# Fitting an antibody to a basic patch on an HTH domain protein

A surface crowded with lysine and arginine poses a chemical problem. These side chains end in positive charges that can pair with carboxylates, but their hydrocarbon stems can also pack against nonpolar groups, and any polar group buried by a binder needs a partner to replace water. The target here, a helix-turn-helix (HTH) domain-containing protein from an Altiarchaeales archaeon, presented such a surface to an antibody Fv.

Target sequence: MKSELSPIDNAIVKTIKDARRPISTYKLAKETKLSWSTVNSHCYKLKSFGILDMMSKRTPFGQKKMLWSVVKRR

Starting antibody: VH: QVQLVQSGAEVKKPGASVKVSCKASGYTLTNSYIQWVRQAPGQGLEWMGEIRWSNGKAEYTENFKDRVTMTRDTSTSTVYMELSSLRSEDTAVYYCARVGSYNDPNRDNEVWGQGTLVTVSS VL: DIQMTQSPSSLSASVGDRVTITCGASENDGYEINWYQQKPGKAPKLLIYGNSSLADGVPSRFSGSGSGTDFTLTISSLQPEDFATYYCQNEFSETDTFGQGTKVEIK

The two are predicted to dock like this:
Amino acid sequence: MKSELSPIDNAIVKTIKDARRPISTYKLAKETKLSWSTVNSHCYKLKSFGILDMMSKRTPFGQKKMLWSVVKRR
Amino acid sequence: QVQLVQSGAEVKKPGASVKVSCKASGYTLTNSYIQWVRQAPGQGLEWMGEIRWSNGKAEYTENFKDRVTMTRDTSTSTVYMELSSLRSEDTAVYYCARVGSYNDPNRDNEVWGQGTLVTVSS
Amino acid sequence: DIQMTQSPSSLSASVGDRVTITCGASENDGYEINWYQQKPGKAPKLLIYGNSSLADGVPSRFSGSGSGTDFTLTISSLQPEDFATYYCQNEFSETDTFGQGTKVEIK
């Protein structure tokens, strides 16, 4: 199921797994030293593969913020 | 099994700094975060911040970011929390706690230190 | 900052009672919350994580529920060792925030 992950995919997954809570796309981009758009597109790909979960929340001013975590098992 | 042992009680004057240690024993801290939480007498718990063991990066709540520094020493398995410009309202018990990352097979095993009383008085 | 408001701030109960403590978040920033038990002079102990998951070694009379901005800790049949102060903690991406606590006292 998780075969064929790119080096970028692996770096993103490792960064999320090293965290203790879900990470925003912005913080994930800063930690991986990748552009926000690169991280965003790869995170959605990894979600489609069933590797990542996503949740959204709104800031007080209505902005949508995406948080990424690994798919929980058990 | 990880145990966290904190340094002993301290009495400080206003304007001074205090550095509390939190030493881990047991298995490795590789996938660990060490959090700091304080509790003033008769009051509730206040989260101060955390340090990621693997890389030493710390994050602090807004209330403390200008006065707190968290560091770690990998050779002694010890984390330090230093609070500067002390005031009487900083009188509290300071706790360290270990929480695991998603990579940690023991992520559900949260461990707390015994607490360190810091008293700030003139 | 996100505020976590517990209710009630204290309560008196008897052994065997069903006890319910609520925790409200000021915003639906809600990812997950934890519940802690603290006895005088002791460090807090994790009871519930991820809204409803029971921590290792915690009796099944403790349960957590809720989502969004409203969360509940329930003790189905209060035991003598359950007299303590209970805290909720909201885990957000930037900071964690504790509720002010709920003291459960013997009647």

The structures were computed, and the effect of each sequence change was inferred from them rather than measured. Numbering is sequential along each chain, not by an antibody convention. Antibody residues are labelled heavy-chain or light-chain, and unlabelled residues belong to the target. Each variant was built on the running best, initially the starting antibody.

## The heavy chain at the target's Asp18 and Glu31

The first variant combined heavy-chain R52K and R107Y. Heavy-chain Arg52 had formed a salt bridge with Glu31, while heavy-chain Arg107 had no steady contact. The predicted affinity trailed that of the running best, and the complex could not be modelled with confidence. Lysine keeps the charge but lacks arginine's reach and forked hydrogen bonding, which may have mattered, although either substitution could have been responsible.

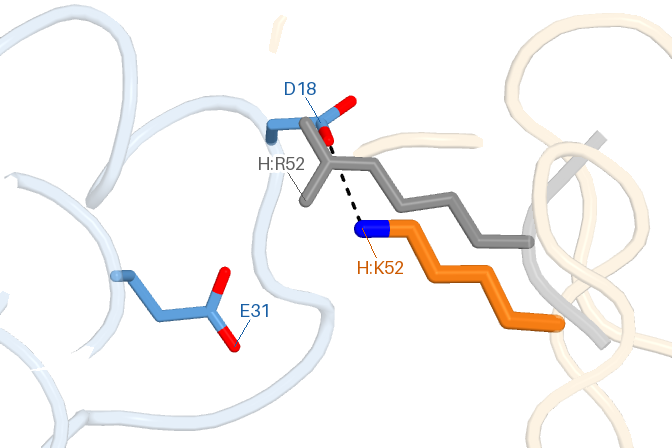
Heavy-chain R52K with the target's Asp18 and Glu31, showing the old side chain in gray, the new one in orange and target residues in blue. Only one of the repeated predictions is pictured each time, with dashes for its possible hydrogen bonds; a bond that most other predictions lack is treated as absent in the text.

Heavy-chain Y33I came with light-chain N28T. The tyrosine had hydrogen-bonded to the Asp18 backbone and packed against Ala19 and Arg20; the asparagine had no lasting partner. This binder underperformed the running best in predicted binding, again without a reliable pose. Isoleucine cannot supply a side-chain hydrogen bond, a plausible cost.

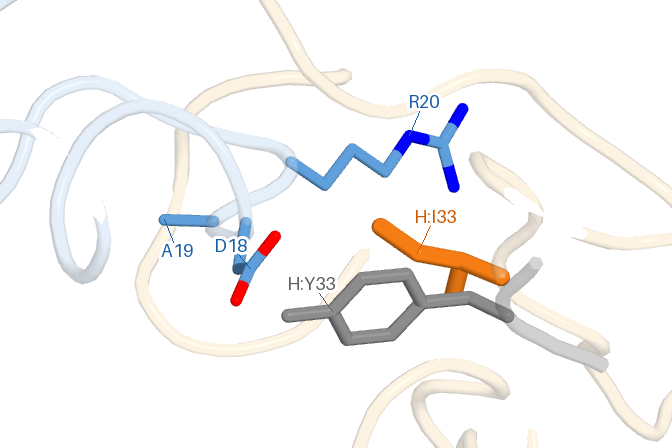
Heavy-chain Y33I with the target's Asp18, Ala19 and Arg20.

## CDR-H3 and the neighbouring light-chain loops

Next, heavy-chain N103Y joined light-chain Y31D, E32Y and E91F. Heavy-chain Asn103 had grazed Lys17 and light-chain Tyr31 had no steady contact, while light-chain Glu32 and Glu91 had formed salt bridges with Lys72 and Arg20, respectively. Carrying these substitutions, the binder improved in predicted binding and became the running best.

Heavy-chain Tyr103 packed against Ile16, Lys17 and Val70 and hydrogen-bonded to the Val70 backbone. Light-chain Asp31 took over the Lys72 salt bridge, while light-chain Tyr32 lay against Pro22 and hydrogen-bonded to Ser69. Light-chain Phe91 made a backbone hydrogen bond to Arg21, and the unchanged light-chain Phe92 gained packing against Met55 and Leu67. Broader aromatic packing probably outweighed the lost charge pairing, though no substitution could be credited alone.

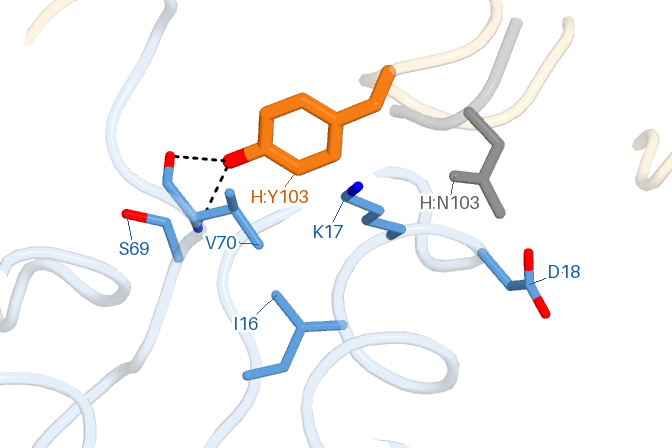
Heavy-chain N103Y with the target's Ile16, Lys17, Asp18, Ser69 and Val70.

Heavy-chain G100H and S101A followed. The glycine had brushed Arg20, and the serine had packed against Asp18 and hydrogen-bonded to the Lys17 backbone. Under this pair, the modelled interface became stronger, and both were carried forward. The histidine still only brushed Arg20, and the alanine kept just the Asp18 packing. Elsewhere, light-chain Tyr32 gained a hydrogen bond to Lys72, and heavy-chain Arg107 no longer sat near the like-charged Arg20. The benefit may therefore have come from a resettled loop.

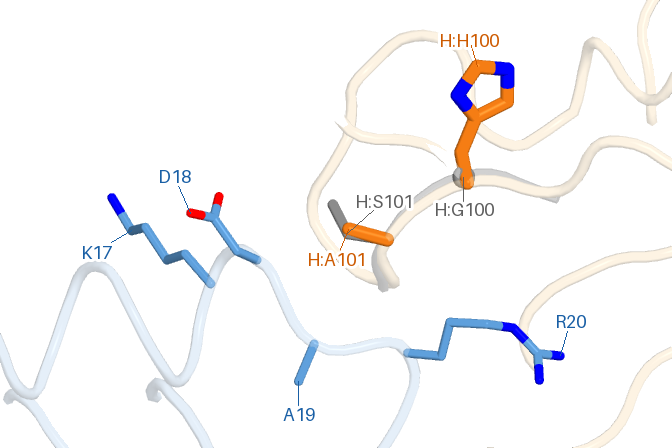
Heavy-chain S101A and G100H with the target's Lys17, Asp18, Ala19 and Arg20.

## The light-chain side of the interface

Light-chain G30D and T95V replaced a glycine with no steady contact and a threonine that grazed Arg21. The pair appeared to leave predicted affinity far lower. Neither new residue added a contact, and light-chain Tyr32 lost its bond to Lys72. Losing glycine's flexibility may have strained CDR-L1, but the contacts hardly explained so large a drop.

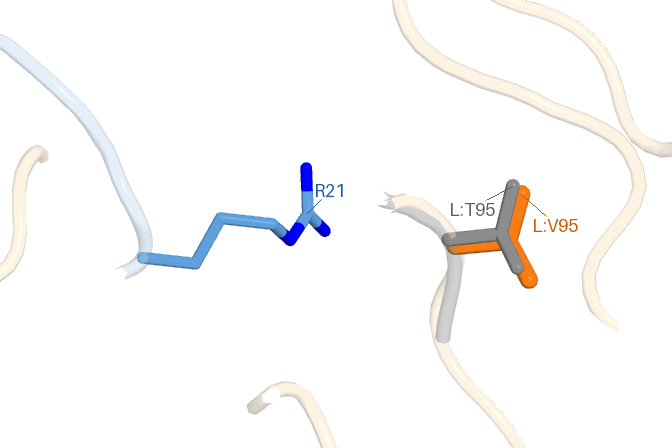
Light-chain T95V with the target's Arg21.

Heavy-chain K57Y was then tried with light-chain D29N, F91Y and E94L. The lysine had skimmed Glu31 and the aspartate had packed against Met55. The phenylalanine and glutamate had both made backbone hydrogen bonds to Arg21, and the glutamate also paired with Lys65. The computed affinity fell far behind that of the running best. The new tyrosines packed against Glu31 and Arg20, and the backbone bonds survived. However, the Lys65 salt bridge, that Met55 contact and the bond from light-chain Tyr32 to Lys72 disappeared, losses the added packing apparently could not repay.

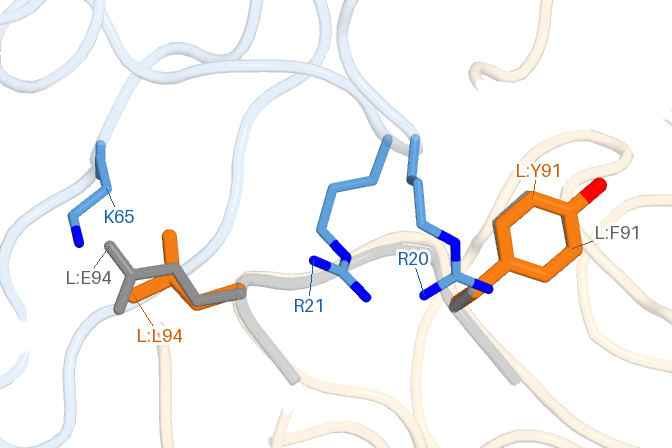
Light-chain E94L and F91Y with the target's Arg20, Arg21 and Lys65.

Another variant paired heavy-chain N106K, at a position without steady contact, with light-chain D29I, where the aspartate rested against Met55. This binder outperformed the running best in predicted binding and replaced it. The lysine found no partner and the isoleucine only grazed Met55, but light-chain Ile2 now packed against Lys57 and light-chain Thr95 made a backbone hydrogen bond to Arg21. Any benefit was probably indirect, through the seating of the light chain.

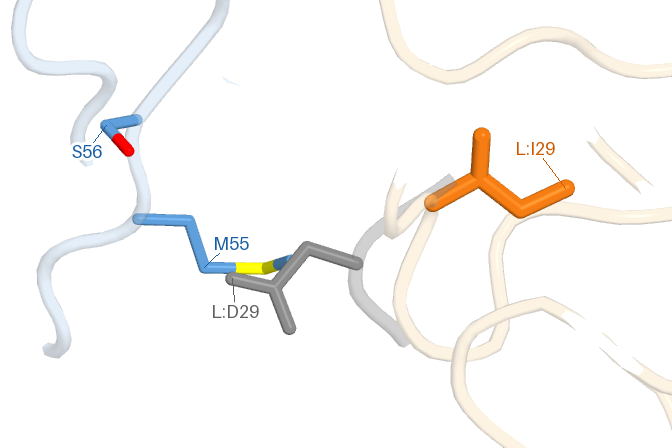
Light-chain D29I with the target's Met55 and Ser56.

Light-chain E27K and S52L changed a glutamate hydrogen-bonded to the Arg58 backbone and a serine with no stable contact. Carrying them, the binder was impaired in predicted binding and was set aside. Neither new residue engaged the target, and the newly gained contacts of light-chain Ile2 and Thr95 vanished. A positive charge near Lys57 and Arg58 was a likely liability.

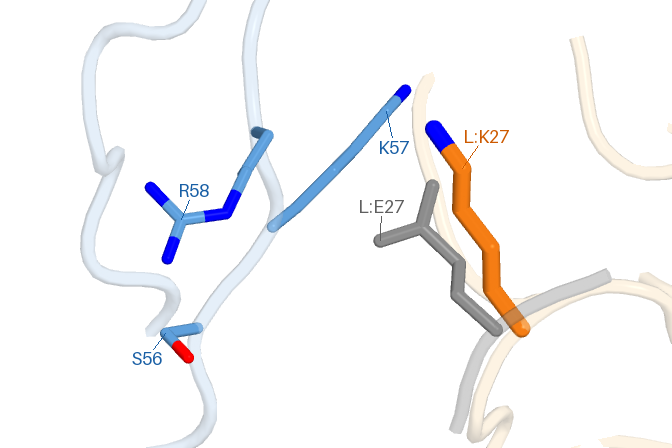
Light-chain E27K with the target's Ser56, Lys57 and Arg58.

## Around the target's Arg20, Arg21 and Pro22

Heavy-chain E50Q and A101V were combined with light-chain S52F and E94Q. Heavy-chain Glu50 had formed salt bridges with Arg20 and Arg21, and the alanine had packed against Asp18. Light-chain Glu94 had engaged Lys65 and Arg21, while the serine had no steady partner. Under these substitutions, the predicted interface became much weaker, with no trustworthy pose. Glutamine keeps glutamate's size but not its charge, so lost charge pairing was a reasonable suspect.

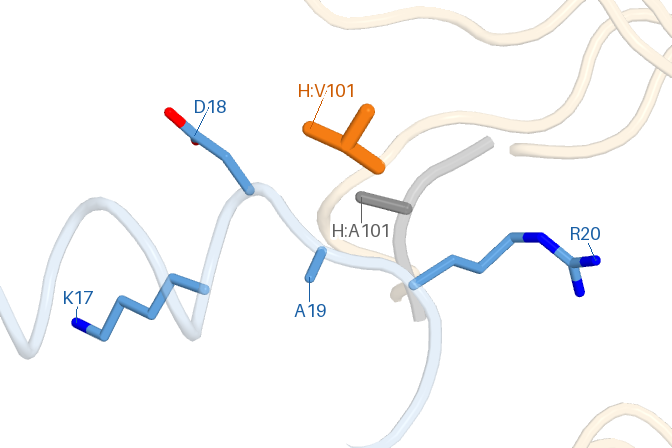
Heavy-chain A101V with the target's Lys17, Asp18, Ala19 and Arg20.

Heavy-chain Y33N, Y102I and Y103F came with light-chain I29L, whose isoleucine had grazed Met55. Heavy-chain Tyr33 had engaged Asp18 and Arg20; heavy-chain Tyr102, Ala19, Arg20 and Lys72; and heavy-chain Tyr103, Lys17 and Val70. The set seemed to leave computed affinity lower. The asparagine lost the Asp18 hydrogen bond, and the heavy-chain isoleucine kept the backbone bond to Ala19 but missed Lys72. The phenylalanine packed as before without bonding to Val70, and the leucine still grazed Met55. Together, these changes suggested that tyrosine's reach and hydroxyl both counted.

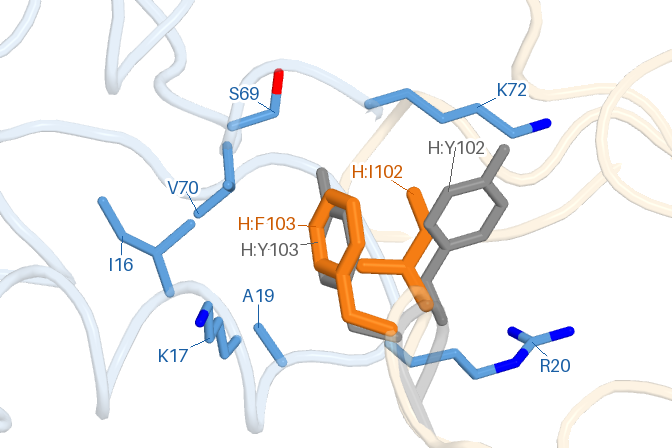
Heavy-chain Y102I and Y103F with the target's Ile16, Lys17, Ala19, Arg20, Ser69, Val70 and Lys72.

Heavy-chain E50W and H100E accompanied light-chain Y32W and S93D. The glutamate had paired with Arg20 and Arg21, the histidine had brushed Arg20, the tyrosine had engaged Pro22 and Lys72, and the serine had rested against Lys57. The predicted affinity trailed that of the running best by a wide margin. Both tryptophans packed against Arg21, the new glutamate made a backbone hydrogen bond to Arg20, and the aspartate paired with Lys57. Yet the salt bridges at heavy-chain position 50 were gone, as were CDR-H3's hydrogen bonds to Ala19 and Val70. The bulky rings may have displaced that loop.

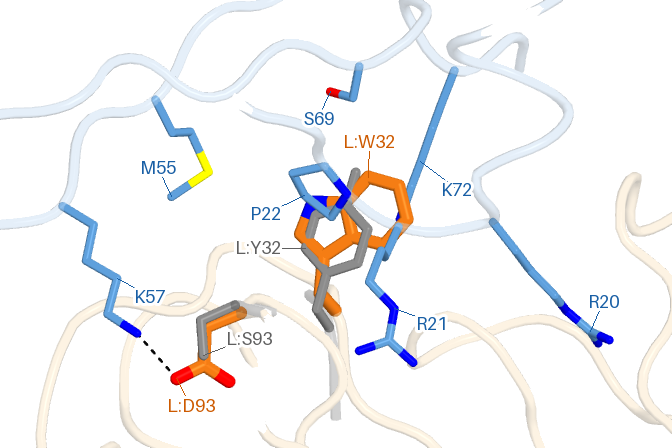
Light-chain Y32W and S93D with the target's Arg20, Arg21, Pro22, Met55, Lys57, Ser69 and Lys72.

Heavy-chain H100P and light-chain F91G altered residues that now only skimmed the target, the histidine at Arg20 and the phenylalanine at Arg20 and Arg21. This binder greatly underperformed the running best in modelled binding. The replacements also made only glancing contact, but heavy-chain Tyr103 lost its Lys17 packing and Val70 hydrogen bond. Proline restricts a backbone and glycine loosens it, so either could have disturbed the loops.

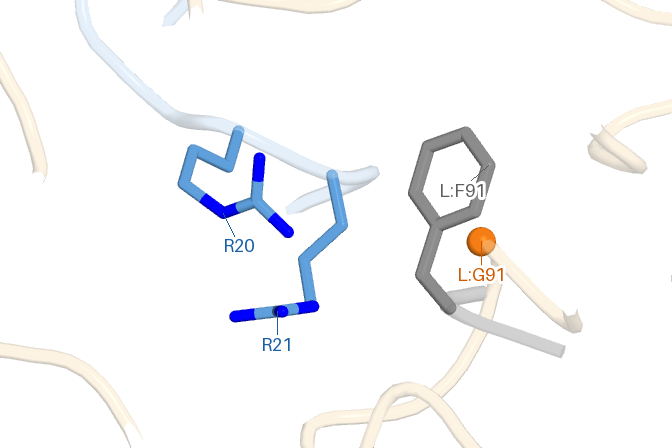
Light-chain F91G with the target's Arg20 and Arg21.

Heavy-chain V99L and light-chain Y32Q replaced a valine packed against Arg20 and the tyrosine touching Pro22 and Lys72. Carrying both, the binder was severely impaired in predicted binding. Packing persisted at both positions, but the Lys72 hydrogen bond was lost, along with heavy-chain hydrogen bonds to Asp18 and Ala19. The longer leucine may have nudged the heavy chain out of register.

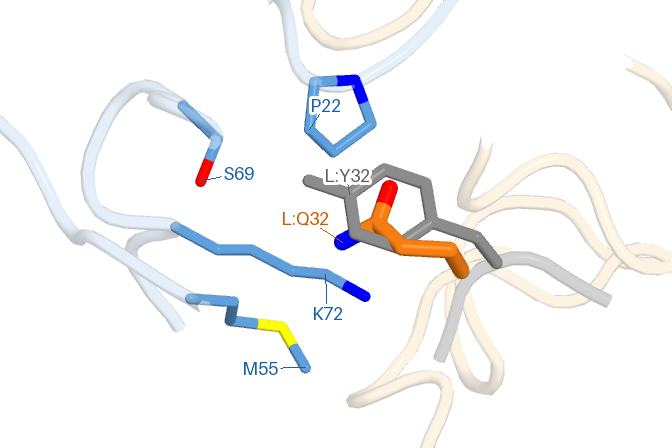
Light-chain Y32Q with the target's Pro22, Met55, Ser69 and Lys72.

Heavy-chain E59W and light-chain F91D exchanged a glutamate paired with Lys27 and the phenylalanine skimming Arg20 and Arg21. Under this exchange, the computed interface became far weaker, and its geometry was uncertain. Tryptophan could not preserve the salt bridge, and aspartate may have left unfilled the space that the ring had occupied.

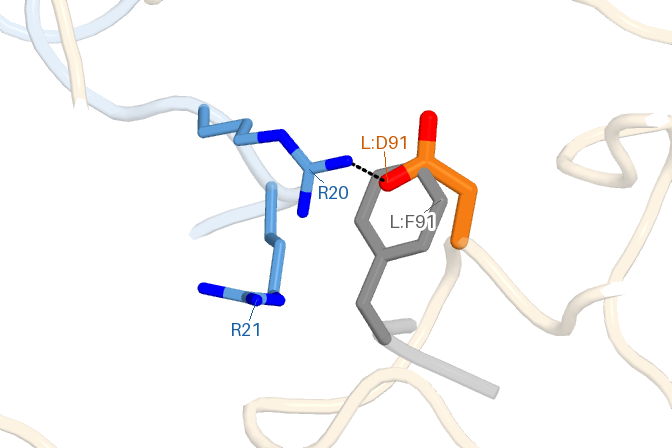
Light-chain F91D with the target's Arg20 and Arg21.

Heavy-chain E50R, Y102L and Y103G were tested with light-chain F92I. The glutamate had paired with Arg20 and Arg21, the tyrosines had bonded to the Ala19 and Val70 backbones, and the phenylalanine had covered Pro22, Met55 and Leu67. These substitutions appeared to leave predicted affinity much lower, and no dependable complex emerged. An arginine facing arginines and the removal of aromatic surface were both plausible causes.

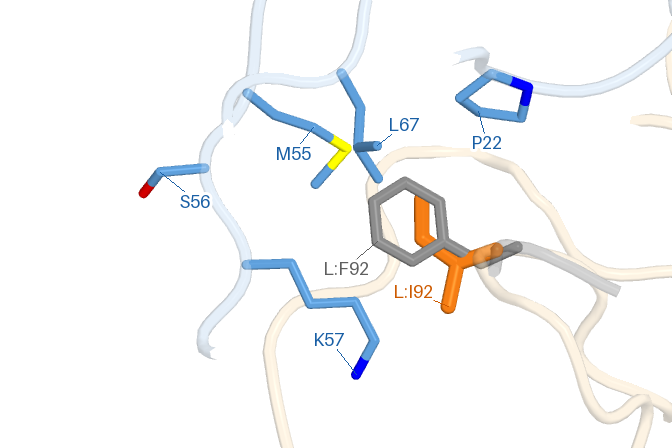
Light-chain F92I with the target's Pro22, Met55, Ser56, Lys57 and Leu67.

## The target's Asp18 and Lys72 flanks

Heavy-chain Y33T and light-chain Y32I replaced tyrosines hydrogen-bonded to the Asp18 backbone and to Lys72, respectively. The modelled affinity fell well short of that of the running best. The threonine still packed against Arg20 and the isoleucine against Pro22, but both hydrogen bonds were lost, as was the salt bridge from heavy-chain Arg52 to Asp18. Short, branched side chains apparently could not match tyrosine's polar reach.

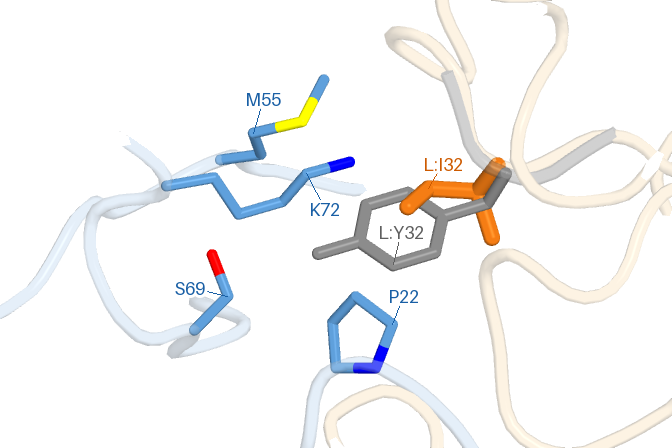
Light-chain Y32I with the target's Pro22, Met55, Ser69 and Lys72.

Heavy-chain D108G was combined with light-chain D31T, N51A and S53N. Light-chain Asp31 by now only grazed Lys72, and the others had no steady contact. This binder roughly matched the running best in predicted binding and was not adopted. None of the new residues engaged the target, consistent with tolerant positions at the periphery.

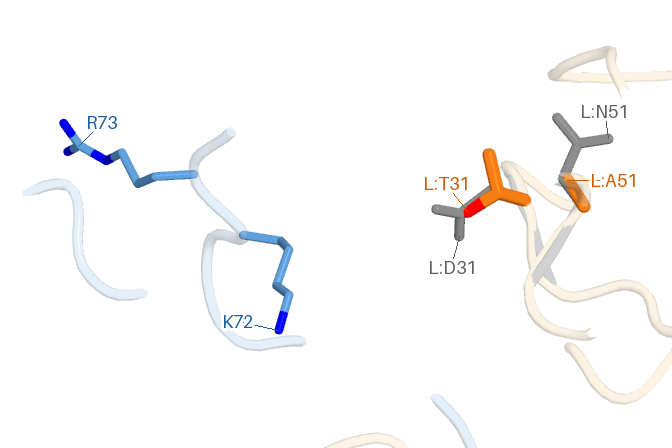
Light-chain D31T and N51A with the target's Lys72 and Arg73.

## The interface as a whole

The best design carried heavy-chain G100H, S101A, N103Y and N106K with light-chain D29I, Y31D, E32Y and E91F. Its predicted binding was far better than the starting antibody's, although the modelled interface was only moderately confident.

Final antibody: VH: QVQLVQSGAEVKKPGASVKVSCKASGYTLTNSYIQWVRQAPGQGLEWMGEIRWSNGKAEYTENFKDRVTMTRDTSTSTVYMELSSLRSEDTAVYYCARVHAYYDPKRDNEVWGQGTLVTVSS VL: DIQMTQSPSSLSASVGDRVTITCGASENIGDYINWYQQKPGKAPKLLIYGNSSLADGVPSRFSGSGSGTDFTLTISSLQPEDFATYYCQNFFSETDTFGQGTKVEIK

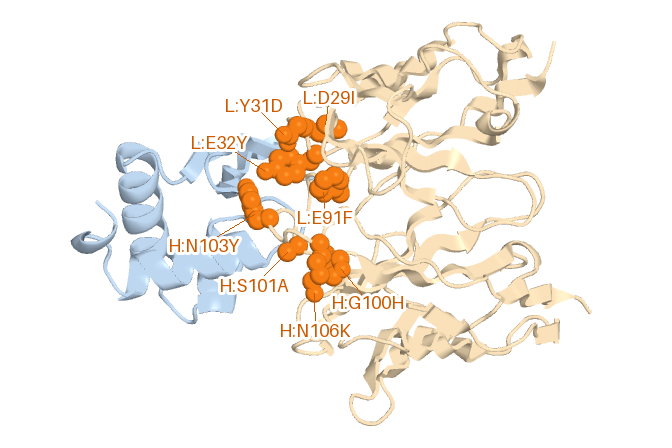
The whole final complex, with the target in pale blue, the antibody in pale orange and side chains that differ from the start as orange spheres.

Because substitutions always came in groups, preferences at single positions remained inferences. The predictions favored well-placed charges: heavy-chain Glu50 and light-chain Asp96 against Arg20 and Arg21, heavy-chain Glu59 against Lys27, light-chain Glu94 against Lys65, and heavy-chain Arg52 against Asp18 and Glu31. Light-chain Glu27 suited the basic edge at Arg58.

Around these, the predictions favored tyrosines that both packed and hydrogen-bonded, at heavy-chain positions 33 and 103 and light-chain position 32. Heavy-chain Tyr102 lay against Arg20 and Lys72, and light-chain Phe92 covered Pro22, Met55 and Leu67. Compact side chains suited heavy-chain positions 99 and 101, and phenylalanine suited light-chain position 91 despite little direct contact.

The predictions disfavored neutralizing or reversing the paired acids, replacing the aromatics with smaller residues, crowding the arginines with tryptophan, and adding or removing glycine and proline without regard to loop shape. Above all, they favored keeping the hydrogen bonds to the target's backbone at Asp18, Ala19 and Val70.